Researcher: The target is a GGDEF domain-containing protein from Sciscionella sp. SE31.

Target sequence: HRSVLVKELEEKAIRDQKTGLLNATAWNEYANQELARAERHGTSFGLLMVDLDFFKRTNDTYGHLAGDNVLIAVAEVLRNETRRYDSAGRFGGEEFAVLLPESNRNEVALVAERIRLRISQLTVETDSEQGHVRIEDLTASLGVAIYPGQGRTIDTLLQTADAALYSAKRNGRNQVVGVALPAIGEAGQDEDKRAS

Starting minibinder: MTKEEAIEEFINEIVNAYVAMGGDERLDKKDEDFAKEVVKRLLLAYKGDLGLEDLTEEEINEIVDETVRRIKEKRAQ

Folding the sequences together gives this model.
């Protein structure tokens, strides 16, 4: 009896109660553990920030309960697109984070784009303030950061991914930013245009 | 790097990424169409980095189809 209660409190301490994903604190703990591992082993990892596009409009149109069901569906996409040792968390509202251990730029870009496309294909059937509805045309914007090239602490990587996410939103939403870099051309030209 | 070499590099890198990130159960018929859309988006995002800005729509589709075909081949048998 007490053992069951302790386990329930521990799950509440690490899980977002709405989606069952890691909460922000637990996700950051796992991310720092991976940072230490990656530094020790000389490996890379990816960090994704995911934000649903126009989620307040969803809540305003269909109500809080329908919005919650959208968040639950998105969480399921994240679970299905990640591996056993990957970590997905909800930071609050419509923001999620994903950690992809032992992944290079192309692998991270692949997963980020799969998540984006899966979200764009969601149909969420739910009761709402508008009656029973099918919520379609959901999209998300994603920002990516790769350790160690784009930051060497979790806080710095989150800042990099958040800046990329902001750029995705400004550039029209429903896109991934942070995985494509300009090509390196001849040294002279690149120095003039890229330096920097 | 020639155009053909850049195309081959893209294909190999994405095939390797698909293999590395798993999802074997996700490349059945329905997942094949999904994979083509994902690969297409990655190609469009990367083509500037690869010097492939001038790809035609037909060339894009050919690269995407070949990428997915090679992914399927790596899973077969």
């Amino acid at each position: 009896h007490r053992s069951v209660l302790v386990k329930e409190l521990e799950e509440k301490a690490i899980r977002d109660q709405k989606t069952g994903l890691l909460n922000a604190t637990a996700w950051n703990e796992y991310a720092n553990q991976e940072l230490a591992r990656a530094e020790r082993h000389g490996t890379s990892f990816g960090l994704l920030m995911v934000d649903l596009d126009f989620f307040k409009r969803t809540n305003d149109t269909y109500g809080h309960l329908a919005g919650d069901n959208v968040l639950i569906a998105v969480a399921e996409v994240l679970r299905n697109e990640t591996r056993r040792y990957d970590s997905a968390g909800r930071f609050g509202g419509e923001e999620f984070a994903v950690l992809l251990p032992e992944s290079n730029r192309n692998e991270v870009a692949l997963v980020a784009e799969r998540i984006r496309l899966r979200i764009s294909q969601l149909t969420v059937e739910t009761d709402s303030e508008q009656g029973h509805v099918r919520i379609e045309d959901l999209t998300a914007s994603l920002g990516v950061a790769i350790y160690p090239g784009q930051g060497r602490t979790i806080d710095t990587l989150l800042q990099t991914a958040d800046a990329a996410l902001y750029s995705a939103k400004r550039n029209g939403r429903n896109q991934v930013v942070g995985v494509a870099l300009p090509a390196i051309g001849e040294a002279g030209q690149d120095e003039d245009k890229r330096a920097s | 790097m020639t155009k053909e070499e850049a195309i081959e590099e893209f294909i190999n890198e994405i095939v390797n990424a698909y293999v590395a990130m798993g999802g074997d159960e996700r490349l059945d018929k329905k997942d094949e169409d999904f994979a083509k859309e994902v690969v297409k988006r990655l190609l469009l995002a990367y083509k500037g980095d690869l010097g492939l800005e001038d790809l035609t729509e037909e060339e894009i589709n050919e690269i995407v189809d070949e990428t997915v075909r090679r992914i399927k081949e790596k899973r077969a048998q």

Modeller: All structures and binding effects here are computed, with outcomes judged from predicted complexes rather than measured.

Researcher: The first step puts arginine in place of the binder's Leu42, which sits in helix 3 against the target's Ala109 and Leu110. What happens?

Modeller: Predicted affinity is much lower. Arg42 keeps those neighbours and hydrogen-bonds to the target's Asn106, but the binder shifts, and its Asp49 loses a hydrogen bond to the backbone of target Leu181. A long, charged side chain probably fits this nonpolar patch poorly. The starting design remains the parent sequence.

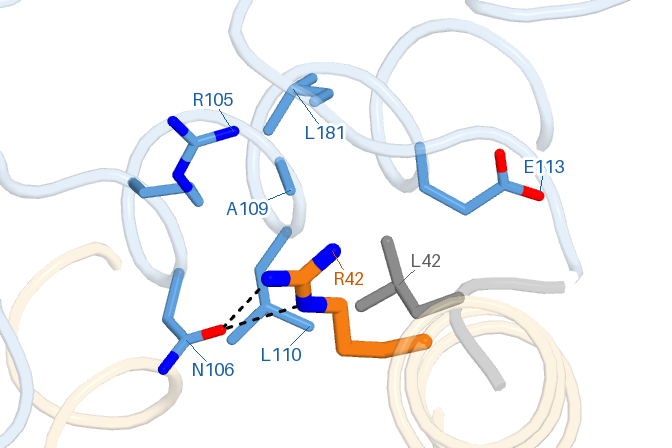
Arginine in place of Leu42 near target Asn106, Ala109 and Leu110, with the old side chain gray, the new one orange and target residues blue. These views use one predicted model apiece and draw its polar contacts as dashes; a bond that most other predictions lack is treated as absent in the text.

Researcher: What about leucine in place of Asp31, leucine in place of Phe34 and asparagine in place of Asp49? On the target, Asp31 forms a salt bridge with Arg118, Phe34 lies against Arg114, Leu117 and Arg118, and Asp49 holds Leu181.

Modeller: Together they give a much lower predicted affinity and are dropped. Leu31 only grazes Arg118, Leu34 no longer reaches Arg114, and Asn49 trades Leu181 for Pro182. Losing the charge pair, the broad ring or the hydrogen bond could each contribute.

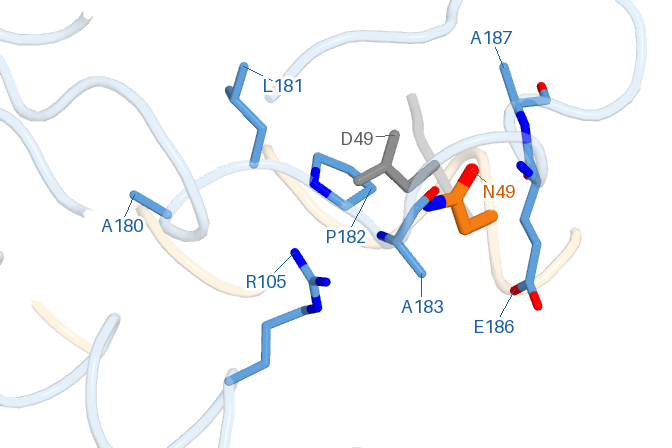
Asparagine in place of Asp49, with target Ala180, Leu181 and Pro182.

Researcher: Suppose arginine in place of Leu42 comes with tryptophan in place of Tyr46 and tyrosine in place of Gly48. Tyr46 hydrogen-bonds to the target's Asn106 and touches Val179, while Gly48 has no regular partner.

Modeller: Predicted affinity is far lower, so the parent sequence stands. Trp46 rests on Asn106 without the hydrogen bond, Tyr48 finds no partner, and Asp49 again loses its bond to Leu181. Arg42 could account for the drop by itself, so this says little about the aromatics.

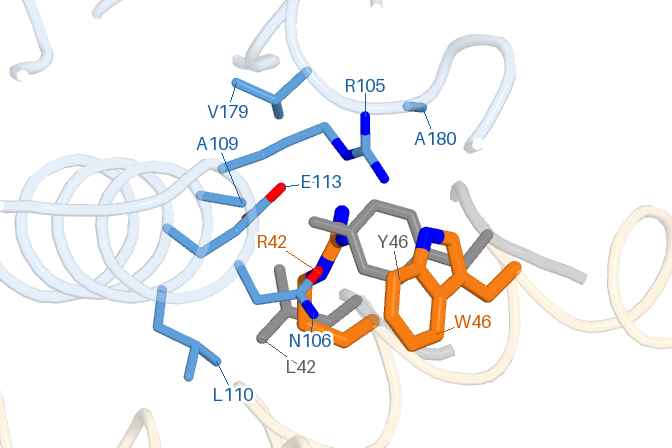
Arginine in place of Leu42 and tryptophan in place of Tyr46, with target Asn106, Ala109, Leu110 and Val179.

Researcher: Next come asparagine in place of Ala20, alanine in place of Leu42 and leucine in place of Ala45. Ala20, in helix 1, touches the target's Glu107, Leu42 meets Ala109 and Leu110, and Ala45 just brushes Ala180.

Modeller: Predicted affinity is higher, and this becomes the parent sequence. Ala42 keeps the same neighbours, Leu45 reaches the target's Ala109, Val176 and Val177, and Asn20 only skims Arg83. The binder resettles, with helix 1 gaining contacts at target Asn104 and Asn106 while Asp49 releases Leu181. Moving bulk one helical turn along may suit this nonpolar surface, though no mutation can be credited individually.

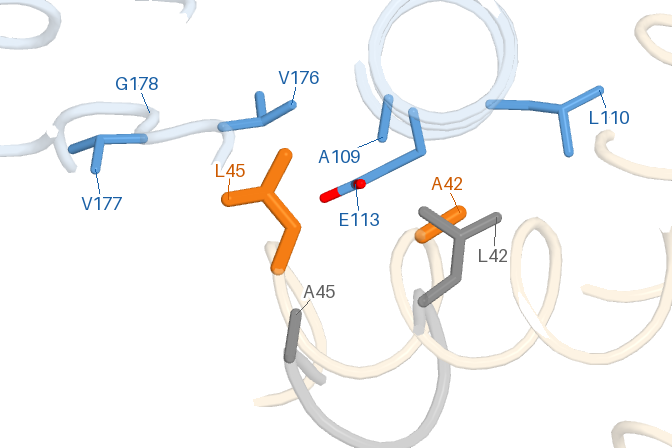
Alanine in place of Leu42 and leucine in place of Ala45, with target Ala109, Leu110, Val176 and Val177.

Researcher: And methionine in place of Glu9, a helix 1 residue with no lasting target contact?

Modeller: That leaves predicted affinity much lower, and it is discarded. Met9 has no partner either, yet the binder moves, its Phe10 and Ile14 leaving the target's Asn106 and its Glu13 losing a hydrogen bond to Asn104. The contacts don't explain why this mutation moves it.

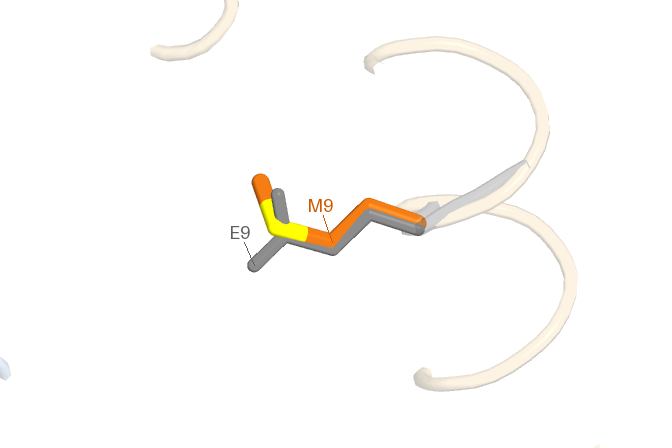
Methionine in place of Glu9, with the old binder laid onto the new pose and no target residue close enough to draw.

Researcher: Gly48 in helix 3 also lacks a steady partner. What does glutamate in place of Gly48 do?

Modeller: Predicted affinity is about the same. Glu48 stays clear of the target too, which probably explains the tolerance. The parent sequence keeps glycine.

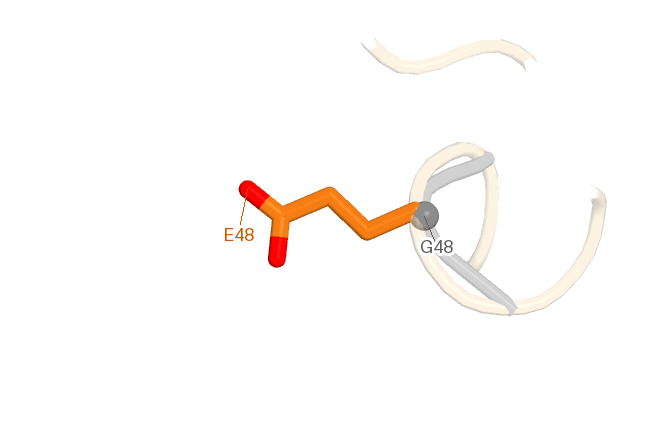
Glutamate in place of Gly48, with no target residue close enough to draw.

Researcher: How about valine in place of Tyr46? In the parent sequence, the ring lies against the target's Arg105, Ala109 and Gly178.

Modeller: The predicted affinity is higher, so valine is carried forward. Val46 touches the target's Asn106. The binder's Leu45 swaps Val177 for Glu113, Asp49 reaches Ala180 and Tyr18 regains Arg114, although Arg41 loses its salt bridge to Glu113. A compact side chain may let helix 3 sit more comfortably.

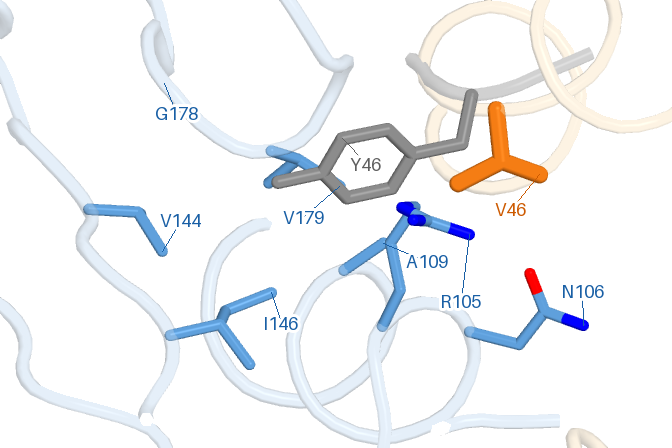
Valine in place of Tyr46, with target Arg105, Asn106, Ala109 and Gly178.

Researcher: Now take isoleucine in place of Phe10, glutamine in place of Glu13 and arginine in place of Gly22. Phe10 grazes the target's Asn106, Glu13 hydrogen-bonds to Asn104 and Asn106, and the loop backbone at Gly22 bonds to Arg114.

Modeller: Predicted affinity comes out lower, and none is kept. Arg22 retains the backbone bond and adds a salt bridge to target Asp86. However, Ile10 has no steady contact, Gln13 bonds only to Asn106, and the binder's Asn16 loses its bond to Glu107. A loosened helix 1 may outweigh the new charge pair.

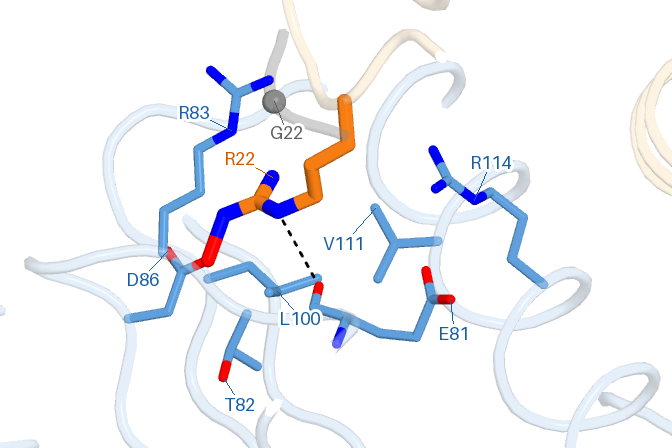
Arginine in place of Gly22, with target Arg83, Asp86 and Arg114, and the old binder laid onto the new pose.

Researcher: What of arginine in place of Gly23, phenylalanine in place of Ala42 and isoleucine in place of Asp49? Gly23 bonds backbone to backbone with the target's Asn80, and Ala42 meets Ala109 and Leu110. Asp49 now pairs with Arg105 and again bonds to Leu181.

Modeller: This set has lower predicted affinity and is put aside. Arg23 bonds to the backbone of target Arg79, Phe42 extends to Glu113, and Ile49 touches only Pro182. The binder is displaced, and its Glu13 leaves Asn104. Crowding at 42 and the loss of Asp49's polar contacts are both plausible causes.

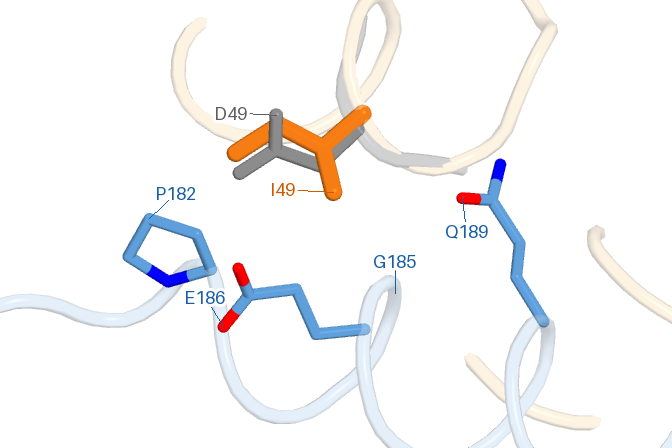
Isoleucine in place of Asp49, with target Pro182 and Glu186, and the old binder laid onto the new pose.

Researcher: Consider tyrosine in place of Glu9, lysine in place of Glu13 and methionine in place of Leu50. Glu9 has no partner, Glu13 bonds to the target's Asn104 and Asn106, and Leu50 lightly touches Asn106.

Modeller: Predicted affinity is far lower, leaving the parent sequence unchanged. Tyr9 hydrogen-bonds to Asn104, but Lys13 and Met50 only brush the target. Lysine cannot accept hydrogen bonds as glutamate does, which may matter, though replacing Glu9 is also suspect.

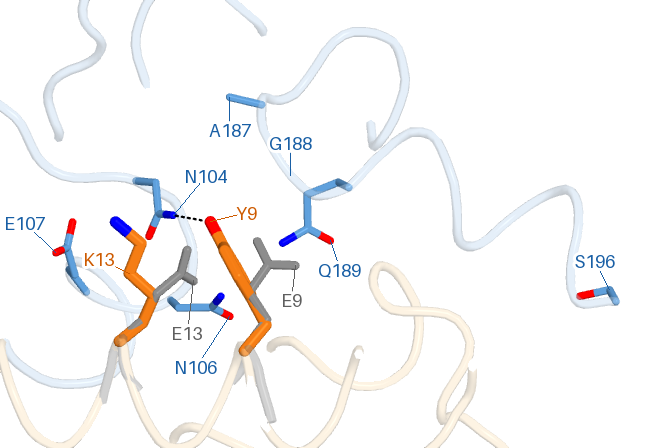
Lysine in place of Glu13 and tyrosine in place of Glu9, with target Asn104, Asn106 and Glu107.

Researcher: And phenylalanine in place of Tyr18? That helix 1 residue lies against the target's Leu110 and Arg114, and its backbone bonds to Arg114.

Modeller: There is essentially no change in predicted affinity, and tyrosine stays. Phe18 keeps Leu110 and the backbone bond, though it no longer leans on Arg114. The hydroxyl appears dispensable.

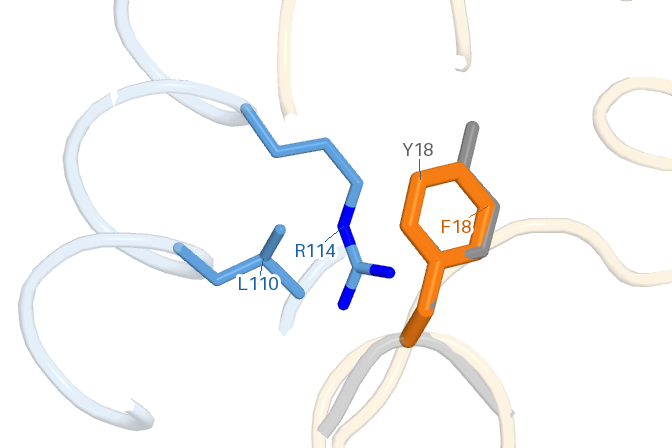
Phenylalanine in place of Tyr18, with target Leu110 and Arg114.

Researcher: Another step combines methionine in place of Glu9, alanine in place of Leu45 and proline in place of Val46. Glu9 is still unpartnered, Leu45 spans the target's Ala109, Glu113 and Val176, and Val46 meets Asn106.

Modeller: The result is a much lower predicted affinity, so all three are dropped. Met9 contacts nothing steadily, Ala45 scarcely reaches Glu113, Pro46 meets Ala180, and the binder's Asp49 loses its polar contacts. Alanine removes nonpolar bulk and proline may distort the helix, but Met9 already caused a large drop alone.

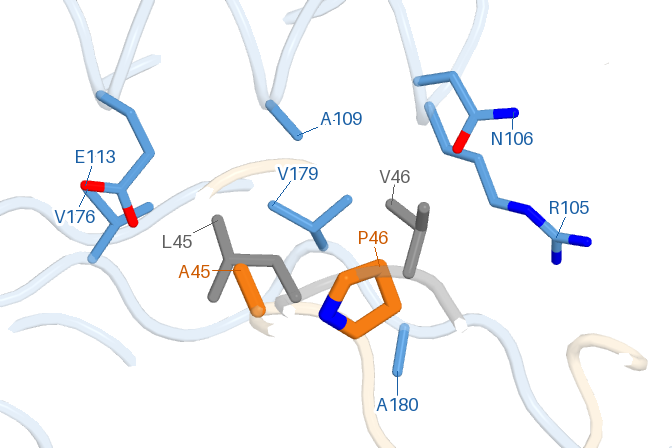
Alanine in place of Leu45 and proline in place of Val46, with target Ala109, Glu113, Val176 and Ala180.

Researcher: What about glutamine in place of Arg41, which rests against the target's Glu113 and near the like-charged Arg116?

Modeller: Predicted affinity holds about level, so arginine remains. Gln41 still touches Glu113. Any relief from repulsion may be offset by weaker attraction to that glutamate.

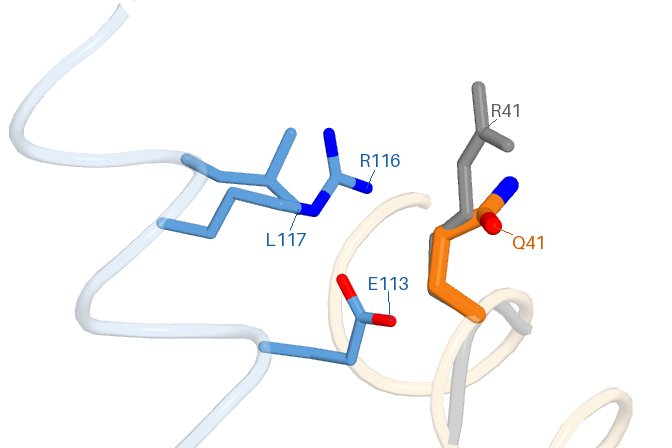
Glutamine in place of Arg41, with target Glu113, Arg116 and Leu117.

Researcher: How does arginine in place of Ala42 fare, where alanine faces the target's Ala109 and Leu110?

Modeller: Predicted affinity is lower, and alanine is retained. Arg42 hydrogen-bonds to the target's Asn106 and the Val179 backbone, but the binder shifts, with Glu13 losing Asn104 and Asn16 losing Glu107. Making room for arginine seems to cost more than its bonds return.

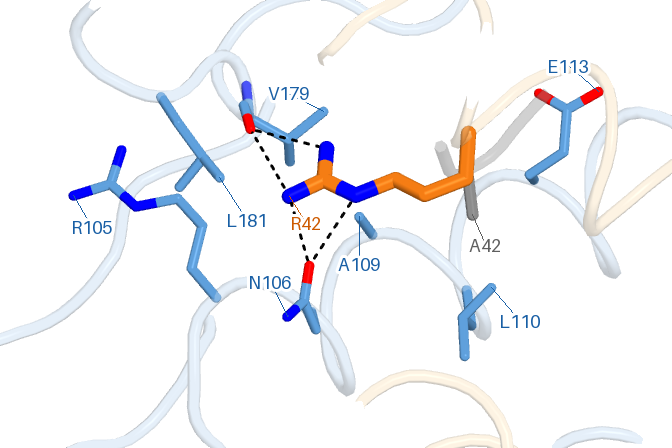
Arginine in place of Ala42, with target Asn106, Ala109, Leu110 and Val179.

Researcher: Then take tyrosine in place of Glu13, methionine in place of Glu37 and methionine in place of Arg41. On the target, Glu13 bonds to Asn104 and Asn106, Glu37 touches Leu117, and Arg41 touches Glu113.

Modeller: Predicted affinity is much lower, and the set is discarded. The binder cannot be placed reliably, so its contacts can't be read. Losing Glu13's hydrogen bonds is one possible cause.

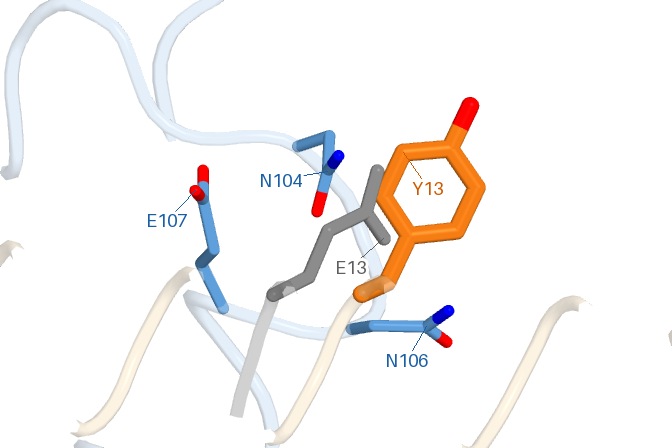
Tyrosine in place of Glu13, with target Asn104, Asn106 and Glu107.

Researcher: Which design is best overall?

Modeller: The one carrying Asn20, Ala42, Leu45 and Val46. Its predicted affinity is much higher than the starting design's, and its interface is modelled confidently.

Final sequence: MTKEEAIEEFINEIVNAYVNMGGDERLDKKDEDFAKEVVKRALLLVKGDLGLEDLTEEEINEIVDETVRRIKEKRAQ

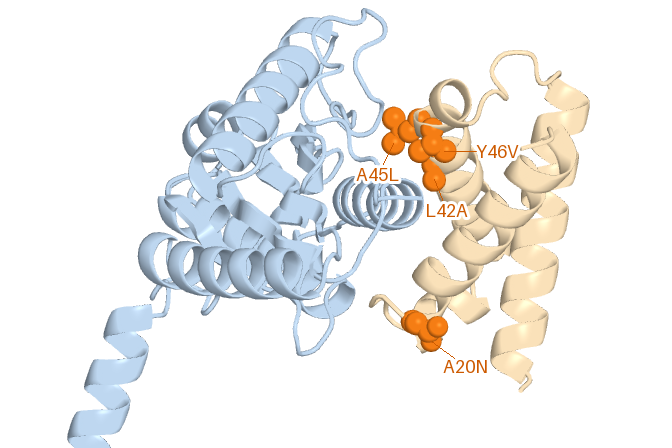
The whole final complex, with the target pale blue, the binder pale orange and side chains that differ from the start as orange spheres.

Researcher: What does this target want from a binder?

Modeller: The predictions favor nonpolar coverage of the target helix around Ala109, Leu110 and Leu117, with polar contacts at the edges. In binder helix 3, that means Phe34 and Val38, a small residue at 42 paired with leucine at 45, and valine rather than tyrosine at 46. In helix 1, Ile14, Ala17 and an aromatic ring at 18 cover the target's Leu110.

At the edges, the favored design uses Glu13 against the target's Asn104 and Asn106, Asp28 against Arg118, and Asp49 against Arg105 and the Leu181 backbone. Its loop, from Met21 to Gly23, makes backbone hydrogen bonds to target Arg114 and Asn80. Glutamine at binder position 41 and glutamate at 48 are tolerated.

The predictions argue against arginine at 42 and against replacing Glu9, despite its lack of contacts. Replacing Glu13 or Asp49 also looks unfavorable, though that evidence comes only from combined mutations.